Q: One lysine on a helix of the target, bacterial peptidoglycan-associated protein, has both acidic and basic side chains of an 82-residue minibinder gathered around it.

The target sequence is: MTTAVSAPPPAPAPAPPPAPAPAPVVPPPPPTVAPAPAPAPPPAPAPAPAPGPAPAREYTANAALADVHFDFDKAVIRRGDVKILDASAGWLKANPEQLLLIEGHCDERGTNEYNLALGERRAKAAMSYLVSRGVQASRITLISYGKERPLCTEKAERCWAQNRRDHFLVKAR

The starting binder is: MIFLGSIIKRARYRGRDYRFRIRFYLLDSGELATEVGLRVRDGDRLGYQSIFFTAPYDSITRRELSRLIRRNAYELLREVYD

Here is the predicted structure of the unmutated complex.
Amino acid sequence: MTTAVSAPPPAPAPAPPPAPAPAPVVPPPPPTVAPAPAPAPPPAPAPAPAPGPAPAREYTANAALADVHFDFDKAVIRRGDVKILDASAGWLKANPEQLLLIEGHCDERGTNEYNLALGERRAKAAMSYLVSRGVQASRITLISYGKERPLCTEKAERCWAQNRRDHFLVKAR
Amino acid sequence: MIFLGSIIKRARYRGRDYRFRIRFYLLDSGELATEVGLRVRDGDRLGYQSIFFTAPYDSITRRELSRLIRRNAYELLREVYD
Repeated sequence: MTTAVSAPPPAPAPAPPPAPAPAPVVPPPPPTVAPAPAPAPPPAPAPAPAPGPAPAREYTANAALADVHFDFDKAVIRRGDVKILDASAGWLKANPEQLLLIEGHCDERGTNEYNLALGERRAKAAMSYLVSRGVQASRITLISYGKERPLCTEKAERCWAQNRRDHFLVKAR
Repeated sequence: MIFLGSIIKRARYRGRDYRFRIRFYLLDSGELATEVGLRVRDGDRLGYQSIFFTAPYDSITRRELSRLIRRNAYELLREVYD
């Protein structure tokens, strides 16, 4: 009866404990999507050309590719940030030689393992949106840094909100 | 995009074994997107990095897909460790 009284905003995790060490080797998906196989091969082989190795240049920030931010413990693109990603997609389509790196970031709350997975989901959400807008998935690399690369370290919402973000970098291929 | 499933692939590189999480997605374009993902340690820090390649979903063979997965797994290792 008094439990509600004790809750400042807690650690961000909607899921309880941190994901332990990585990647379920084979988490079984639901039965309806269970087979994770190579797709059944049709008759015509079509080795898609992989994108060639990019020149060995560092990824750099670009003013045309603004950060997007996330609500506490969420990986859903905010409606207000959809416009940012639309502009980013337009720029990436106008600059087809550029490869994109998406960095997923979290605020400090929660374990390193939990935030590593959350950063991955945030980066993938932006990638999924950009691909739906016509950016080729093969141009995109994802990194999750979890909570390891904060912009600020104050234990306050104004800092945490800045850290809950995807950051975008580019390099010429 | 629609998640289709995942597998684990192992590869040996410079005397060490690595485990890759391979995930498959059907894109709105009808292409198959394959994610090759690797957990990375940098000292005490944990990271995750992944790359993607695409192929025609309705015509890619299992043999060709396996070859592309292997090729991209080694490319990712080179980018991380070279």

How do they meet?

A: That lysine, target Lys124, forms a salt bridge with binder Glu35 and a hydrogen bond with binder Tyr25. Binder Arg21 and Arg23 lie close by and pair with target Glu120. In the binder's fourth strand, Tyr48 and Ser50 make backbone hydrogen bonds to target Ser144 and Leu142. Every structure here, and every gain, loss or lack of change, is a computed estimate rather than a measurement.

Q: What does T54E do, in the binder's fourth strand?

A: Predicted affinity increases, and this design becomes the current lead. Thr54 only grazes target Ala137. In a shifted pose, the longer glutamate rests against target Gln136 and Ala137, and hydrogen-bonds to Ser138 and the Ala137 backbone. Its added reach probably helps.

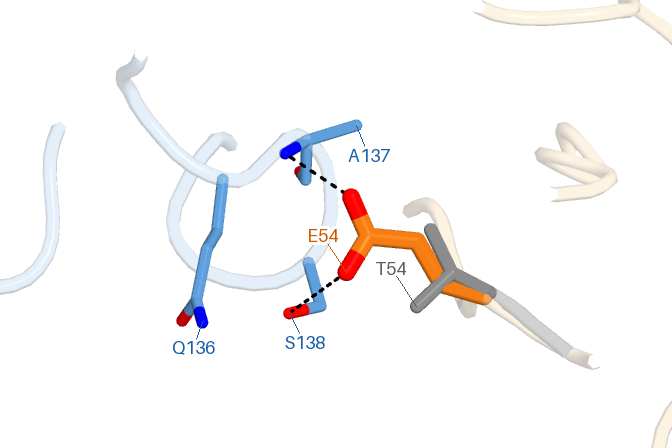
T54E beside target Gln136, Ala137 and Ser138, with the old side chain gray, the new one orange and target residues blue. Dashes in these pictures mark polar contacts in a single prediction; the description keeps to bonds found in a majority of the models.

Q: And E35Q, in the third strand?

A: It is a far poorer predicted binder. The neutral amide hydrogen-bonds to target Glu120 but gives up the salt bridge to Lys124. Binder Arg21 also loses its bridge to target Glu120, although binder Glu79 gains one to target Lys171. The negative charge seems worth keeping, even near another acid.

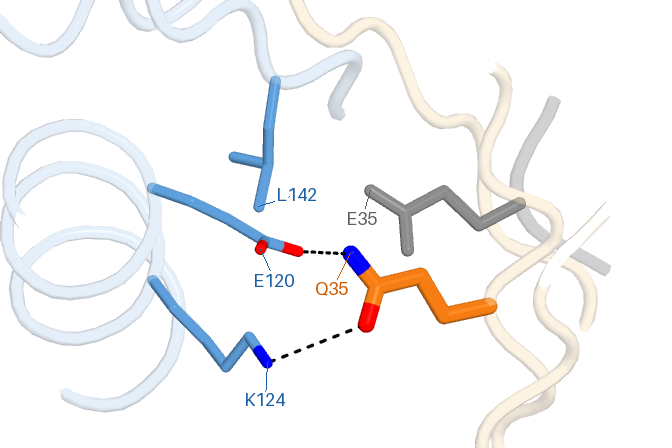
E35Q with target Glu120, Lys124 and Leu142.

Q: How does Q49H fare, in the fourth strand?

A: It ranks about level with the current lead, so Gln49 stays. Glutamine lies against target Thr141 and Ile143, while histidine keeps Ile143 and exchanges Thr141 for Pro55, apparently an even trade.

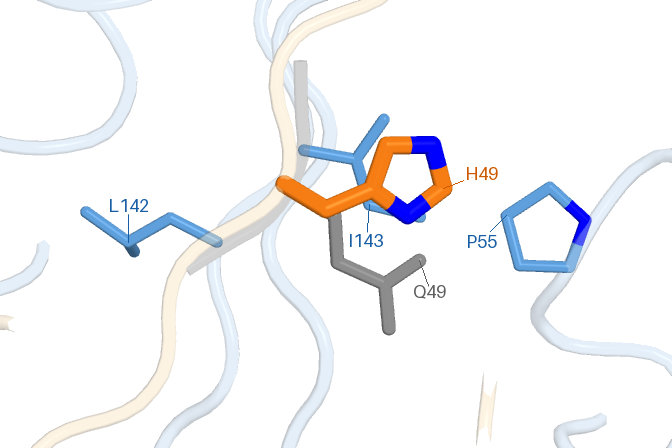
Q49H with target Pro55, Leu142 and Ile143.

Q: What about S50T, next door?

A: Predicted affinity decreases sharply. Both residues make the backbone hydrogen bond to target Leu142, but the pose moves, parting binder Leu46 from target Glu113 and breaking the bond from binder Glu54 to target Ser138. Threonine's extra methyl may fit badly where the strands pair, though the contacts do not establish this.

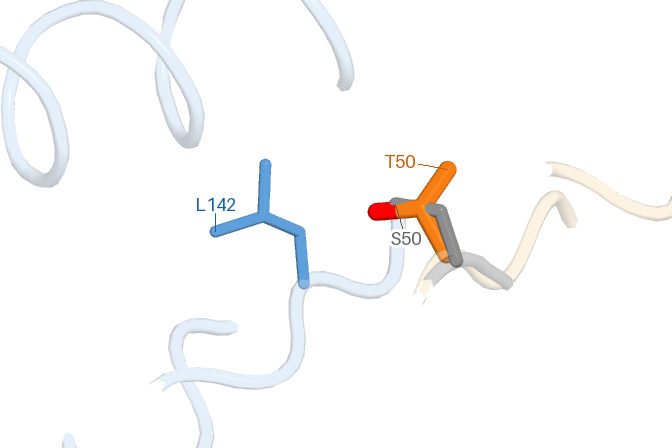
S50T beside target Leu142.

Q: What follows from I51L, on the same strand?

A: The design ranks lower. Ile51 sits against target Thr141, whereas leucine only brushes Ile140 and Thr141. Isoleucine branches closer to the backbone, which generally suits strands and may put its bulk where this surface can use it.

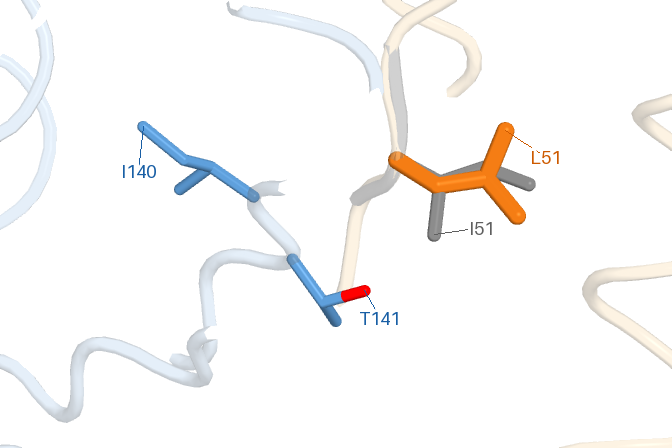
I51L with target Ile140 and Thr141.

Q: And E54Q?

A: This edit is expected to reduce affinity. Like glutamate, glutamine hydrogen-bonds to target Ser138 and the Ala137 backbone. It adds a bond to the Ser138 backbone and leans on Ser138 in place of Gln136. The lost charge may matter, but these contacts do not explain the drop.

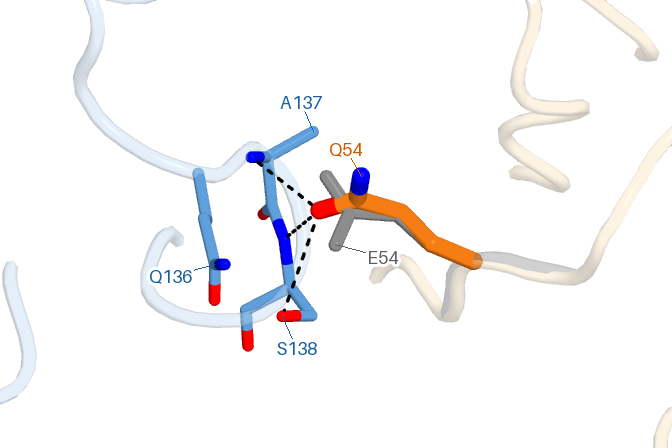
E54Q with target Gln136, Ala137 and Ser138.

Q: What happens with R45W, early in the fourth strand?

A: By the model, the design is much less likely to bind. Arg45 rests on target Glu148, near the like charge of Arg149. Tryptophan removes that repulsion and touches target Gly52, Pro53, Tyr145 and Glu148. Wider contact need not mean a better fit, and the bulky ring may push the binder into a less favorable pose.

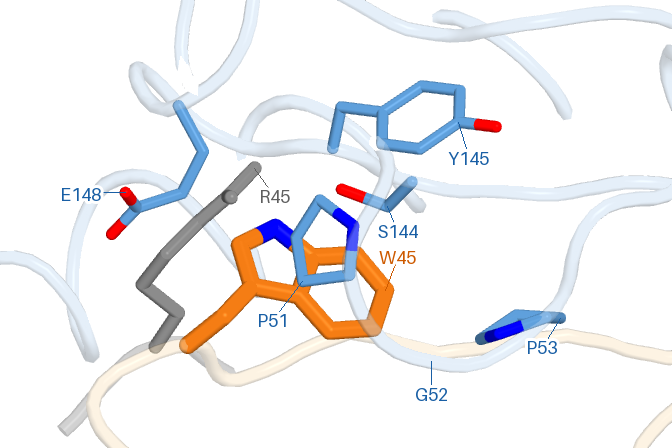
R45W with target Gly52, Pro53, Tyr145 and Glu148.

Q: And R45Y at that position?

A: It ranks below the current lead. Tyrosine leaves arginine's partner, target Glu148, for Pro53 and Tyr145. Both aromatic edits reach these two residues and both lose ground, suggesting that a rigid ring is unsuitable here.

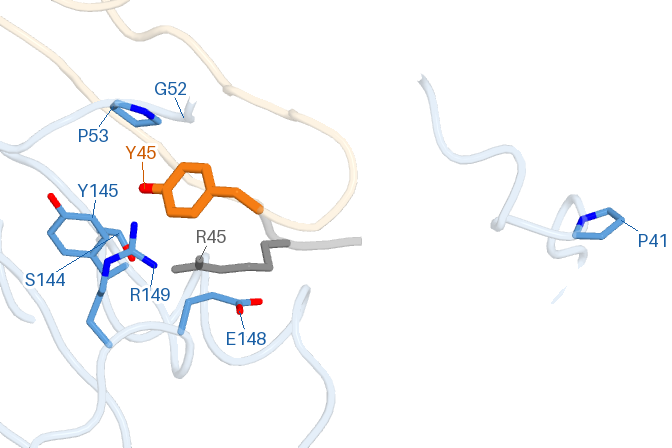
R45Y with target Pro53, Tyr145, Glu148 and Arg149.

Q: What does R41Y do, in the third strand?

A: Predicted affinity is essentially unchanged, and the edit is not kept. Arg41 has no lasting target contact, while Tyr41 makes a backbone hydrogen bond with target Gly52. That glycine lies in a proline-rich stretch that may be too mobile to offer much support.

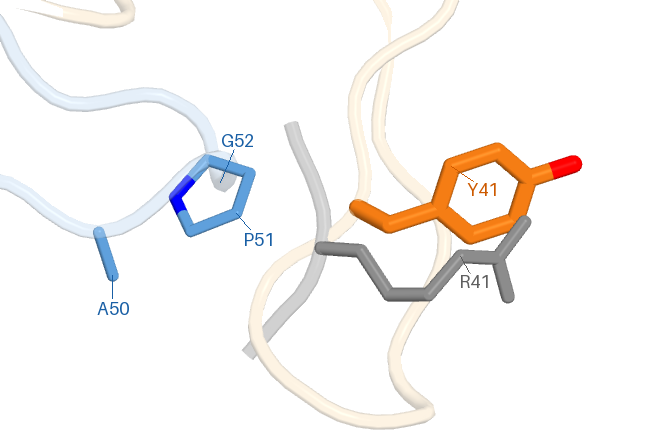
R41Y with target Ala50, Pro51 and Gly52.

Q: How about E35D, on the same strand?

A: A large decrease in affinity is predicted. Aspartate keeps the charge but is one carbon shorter, and the salt bridge to target Lys124 dwindles to a faint touch. Together with E35Q, this suggests that the position needs both charge and reach.

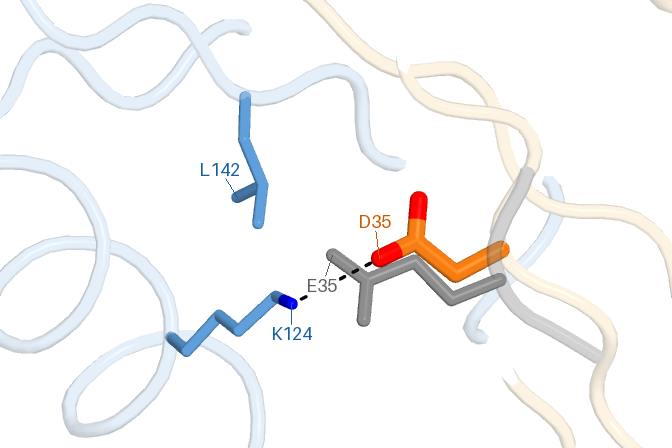
E35D with target Lys124 and Leu142.

Q: What comes of R45Q?

A: It ranks about the same, so Arg45 remains. Glutamine still lies against target Glu148 and avoids the like charge of Arg149, while binder Glu54 loses its bond to target Ser138. A flexible polar side chain seems sufficient at this position, even without a positive charge.

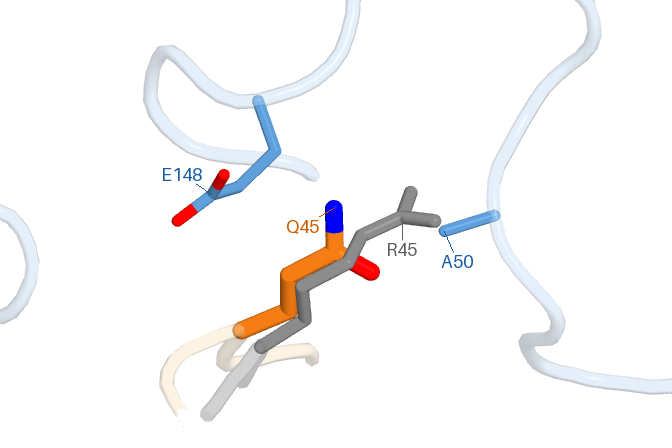
R45Q with target Ala50 and Glu148.

Q: And D42Q, in the third strand?

A: The design is about as likely to bind, by the model, and the current lead stands. Asp42 skims target Pro51 and Gly52, and glutamine skims Pro47 instead. Neither appears to contribute much.

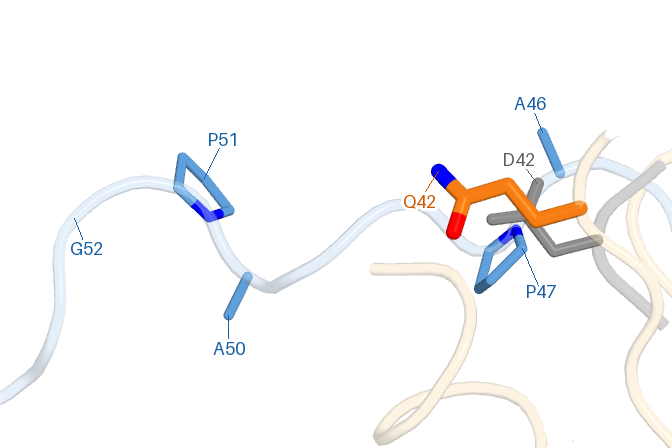
D42Q with target Pro47, Pro51 and Gly52.

Q: What does the step with G47S show, in the fourth strand?

A: It gives a better predicted binder, which becomes the current lead. Gly47 has only glancing contact with target Pro53, Leu116 and Ser144, whereas serine settles against Tyr145. As the pose adjusts, binder Leu46 leaves target Glu113 and binder Gln49 leaves target Thr141. The new contact may outweigh these losses, and replacing glycine may also steady the strand.

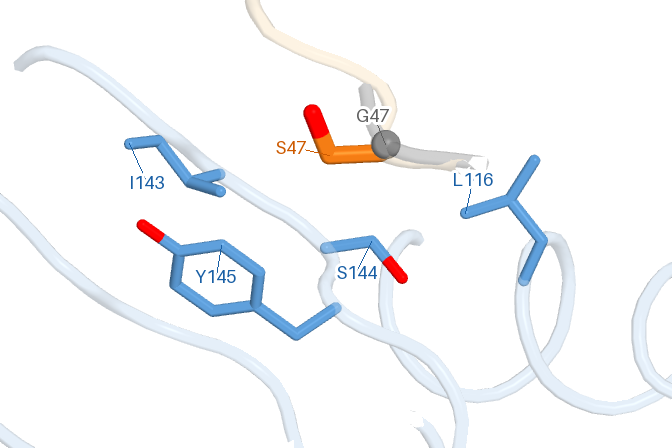
G47S with target Leu116, Ile143, Ser144 and Tyr145.

Q: How does A33V compare, in the third strand?

A: Expected affinity holds about steady, so Ala33 stays. Alanine makes no consistent target contact. Valine reaches target Ala137, and binder Glu54 gains contact with target Ser138, but the additions bring no evident benefit.

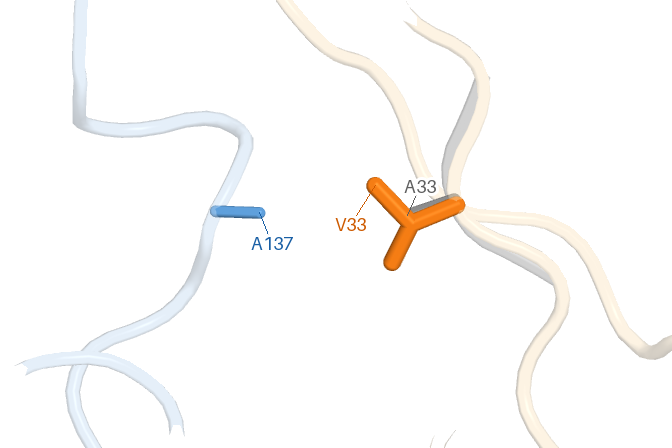
A33V beside target Ala137.

Q: What about D58A, in a binder loop?

A: The ranking hardly moves, and the edit is dropped. Neither aspartate nor alanine engages the target steadily, so this charge probably matters little to the interface.

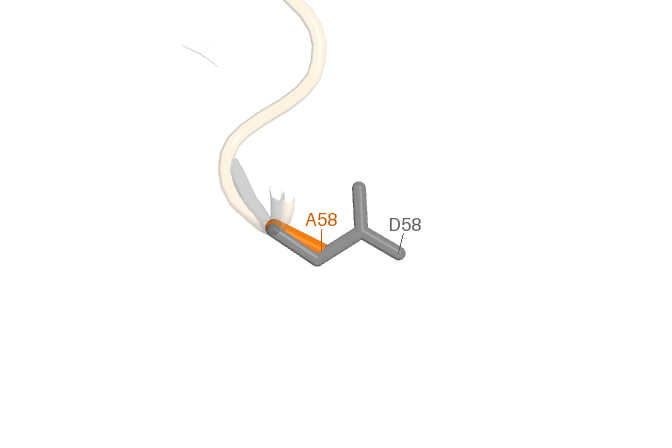
D58A, with no target residue near enough to draw.

Q: And G43R, in the loop before the fourth strand?

A: It is a comparable predicted binder and is not carried forward. Despite its length and charge, arginine finds no regular partner on the target, just as glycine has none.

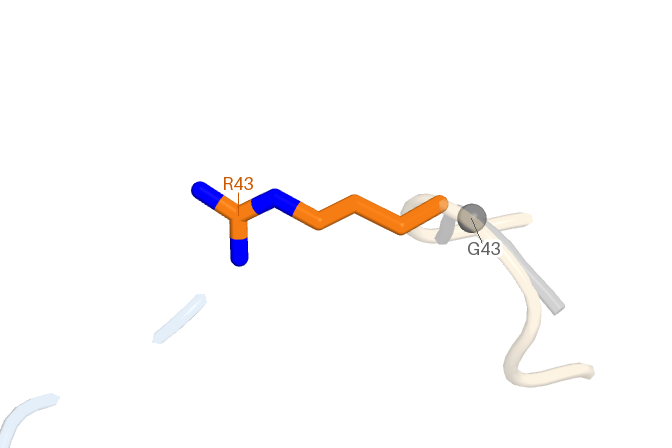
G43R, with no target residue within drawing range.

Q: What does S66N do, in the binder's helix?

A: Predicted affinity stays much the same, and Ser66 is retained. One small polar residue replaces another, and neither holds a contact with the target.

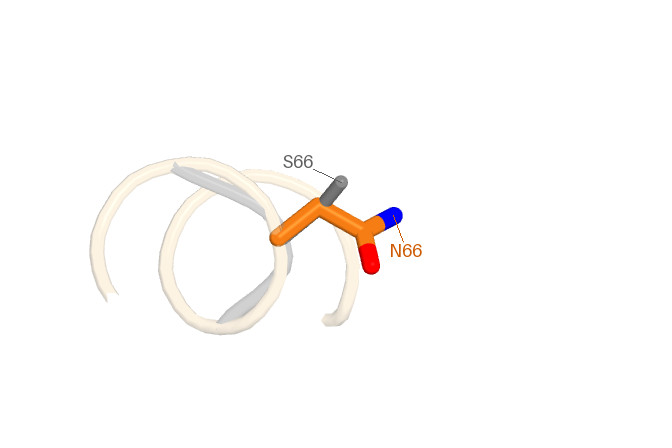
S66N, with no target residue close enough to show.

Q: Which design is best overall?

A: The one carrying T54E and G47S. It ranks far higher than the start, and its interface is predicted with confidence.

Its sequence is: MIFLGSIIKRARYRGRDYRFRIRFYLLDSGELATEVGLRVRDGDRLSYQSIFFEAPYDSITRRELSRLIRRNAYELLREVYD

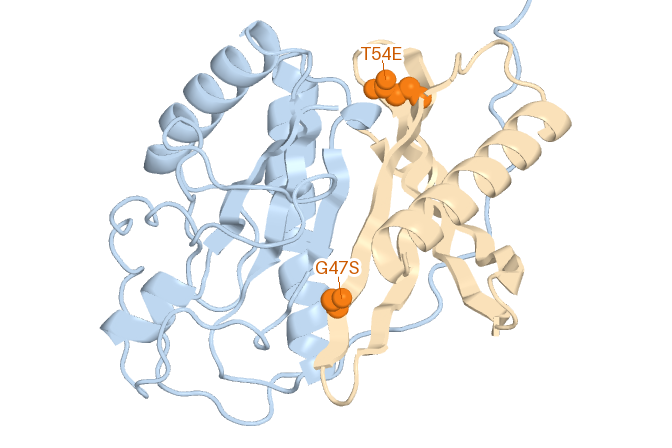
The whole final complex, with the target pale blue, the binder pale orange and the side chains from T54E and G47S as orange spheres.

Q: What does this target want from a binder?

A: The predictions favor a strand that pairs with target Leu142 and Ser144 through binder Ser50 and Tyr48. Along it, binder Tyr48 covers target Leu116 and Glu120, binder Ile51 meets target Thr141, and binder Phe52 lies on the hydrophobic patch of target Met127, Ala137 and Leu142. Serine is preferred to glycine at binder position 47, against target Tyr145, and glutamate to threonine or glutamine at 54, beside target Ala137.

They also favor matched charges along the target helix, with binder Glu35, Arg23 and Arg39 facing target Lys124, Glu120 and Glu113, respectively. In the binder, they disfavor shortening or neutralizing Glu35, threonine at 50, leucine at 51 and aromatic rings at 45, while edits away from the interface make little difference. Since the pose shifts at every step, the reasons behind these preferences remain inferences.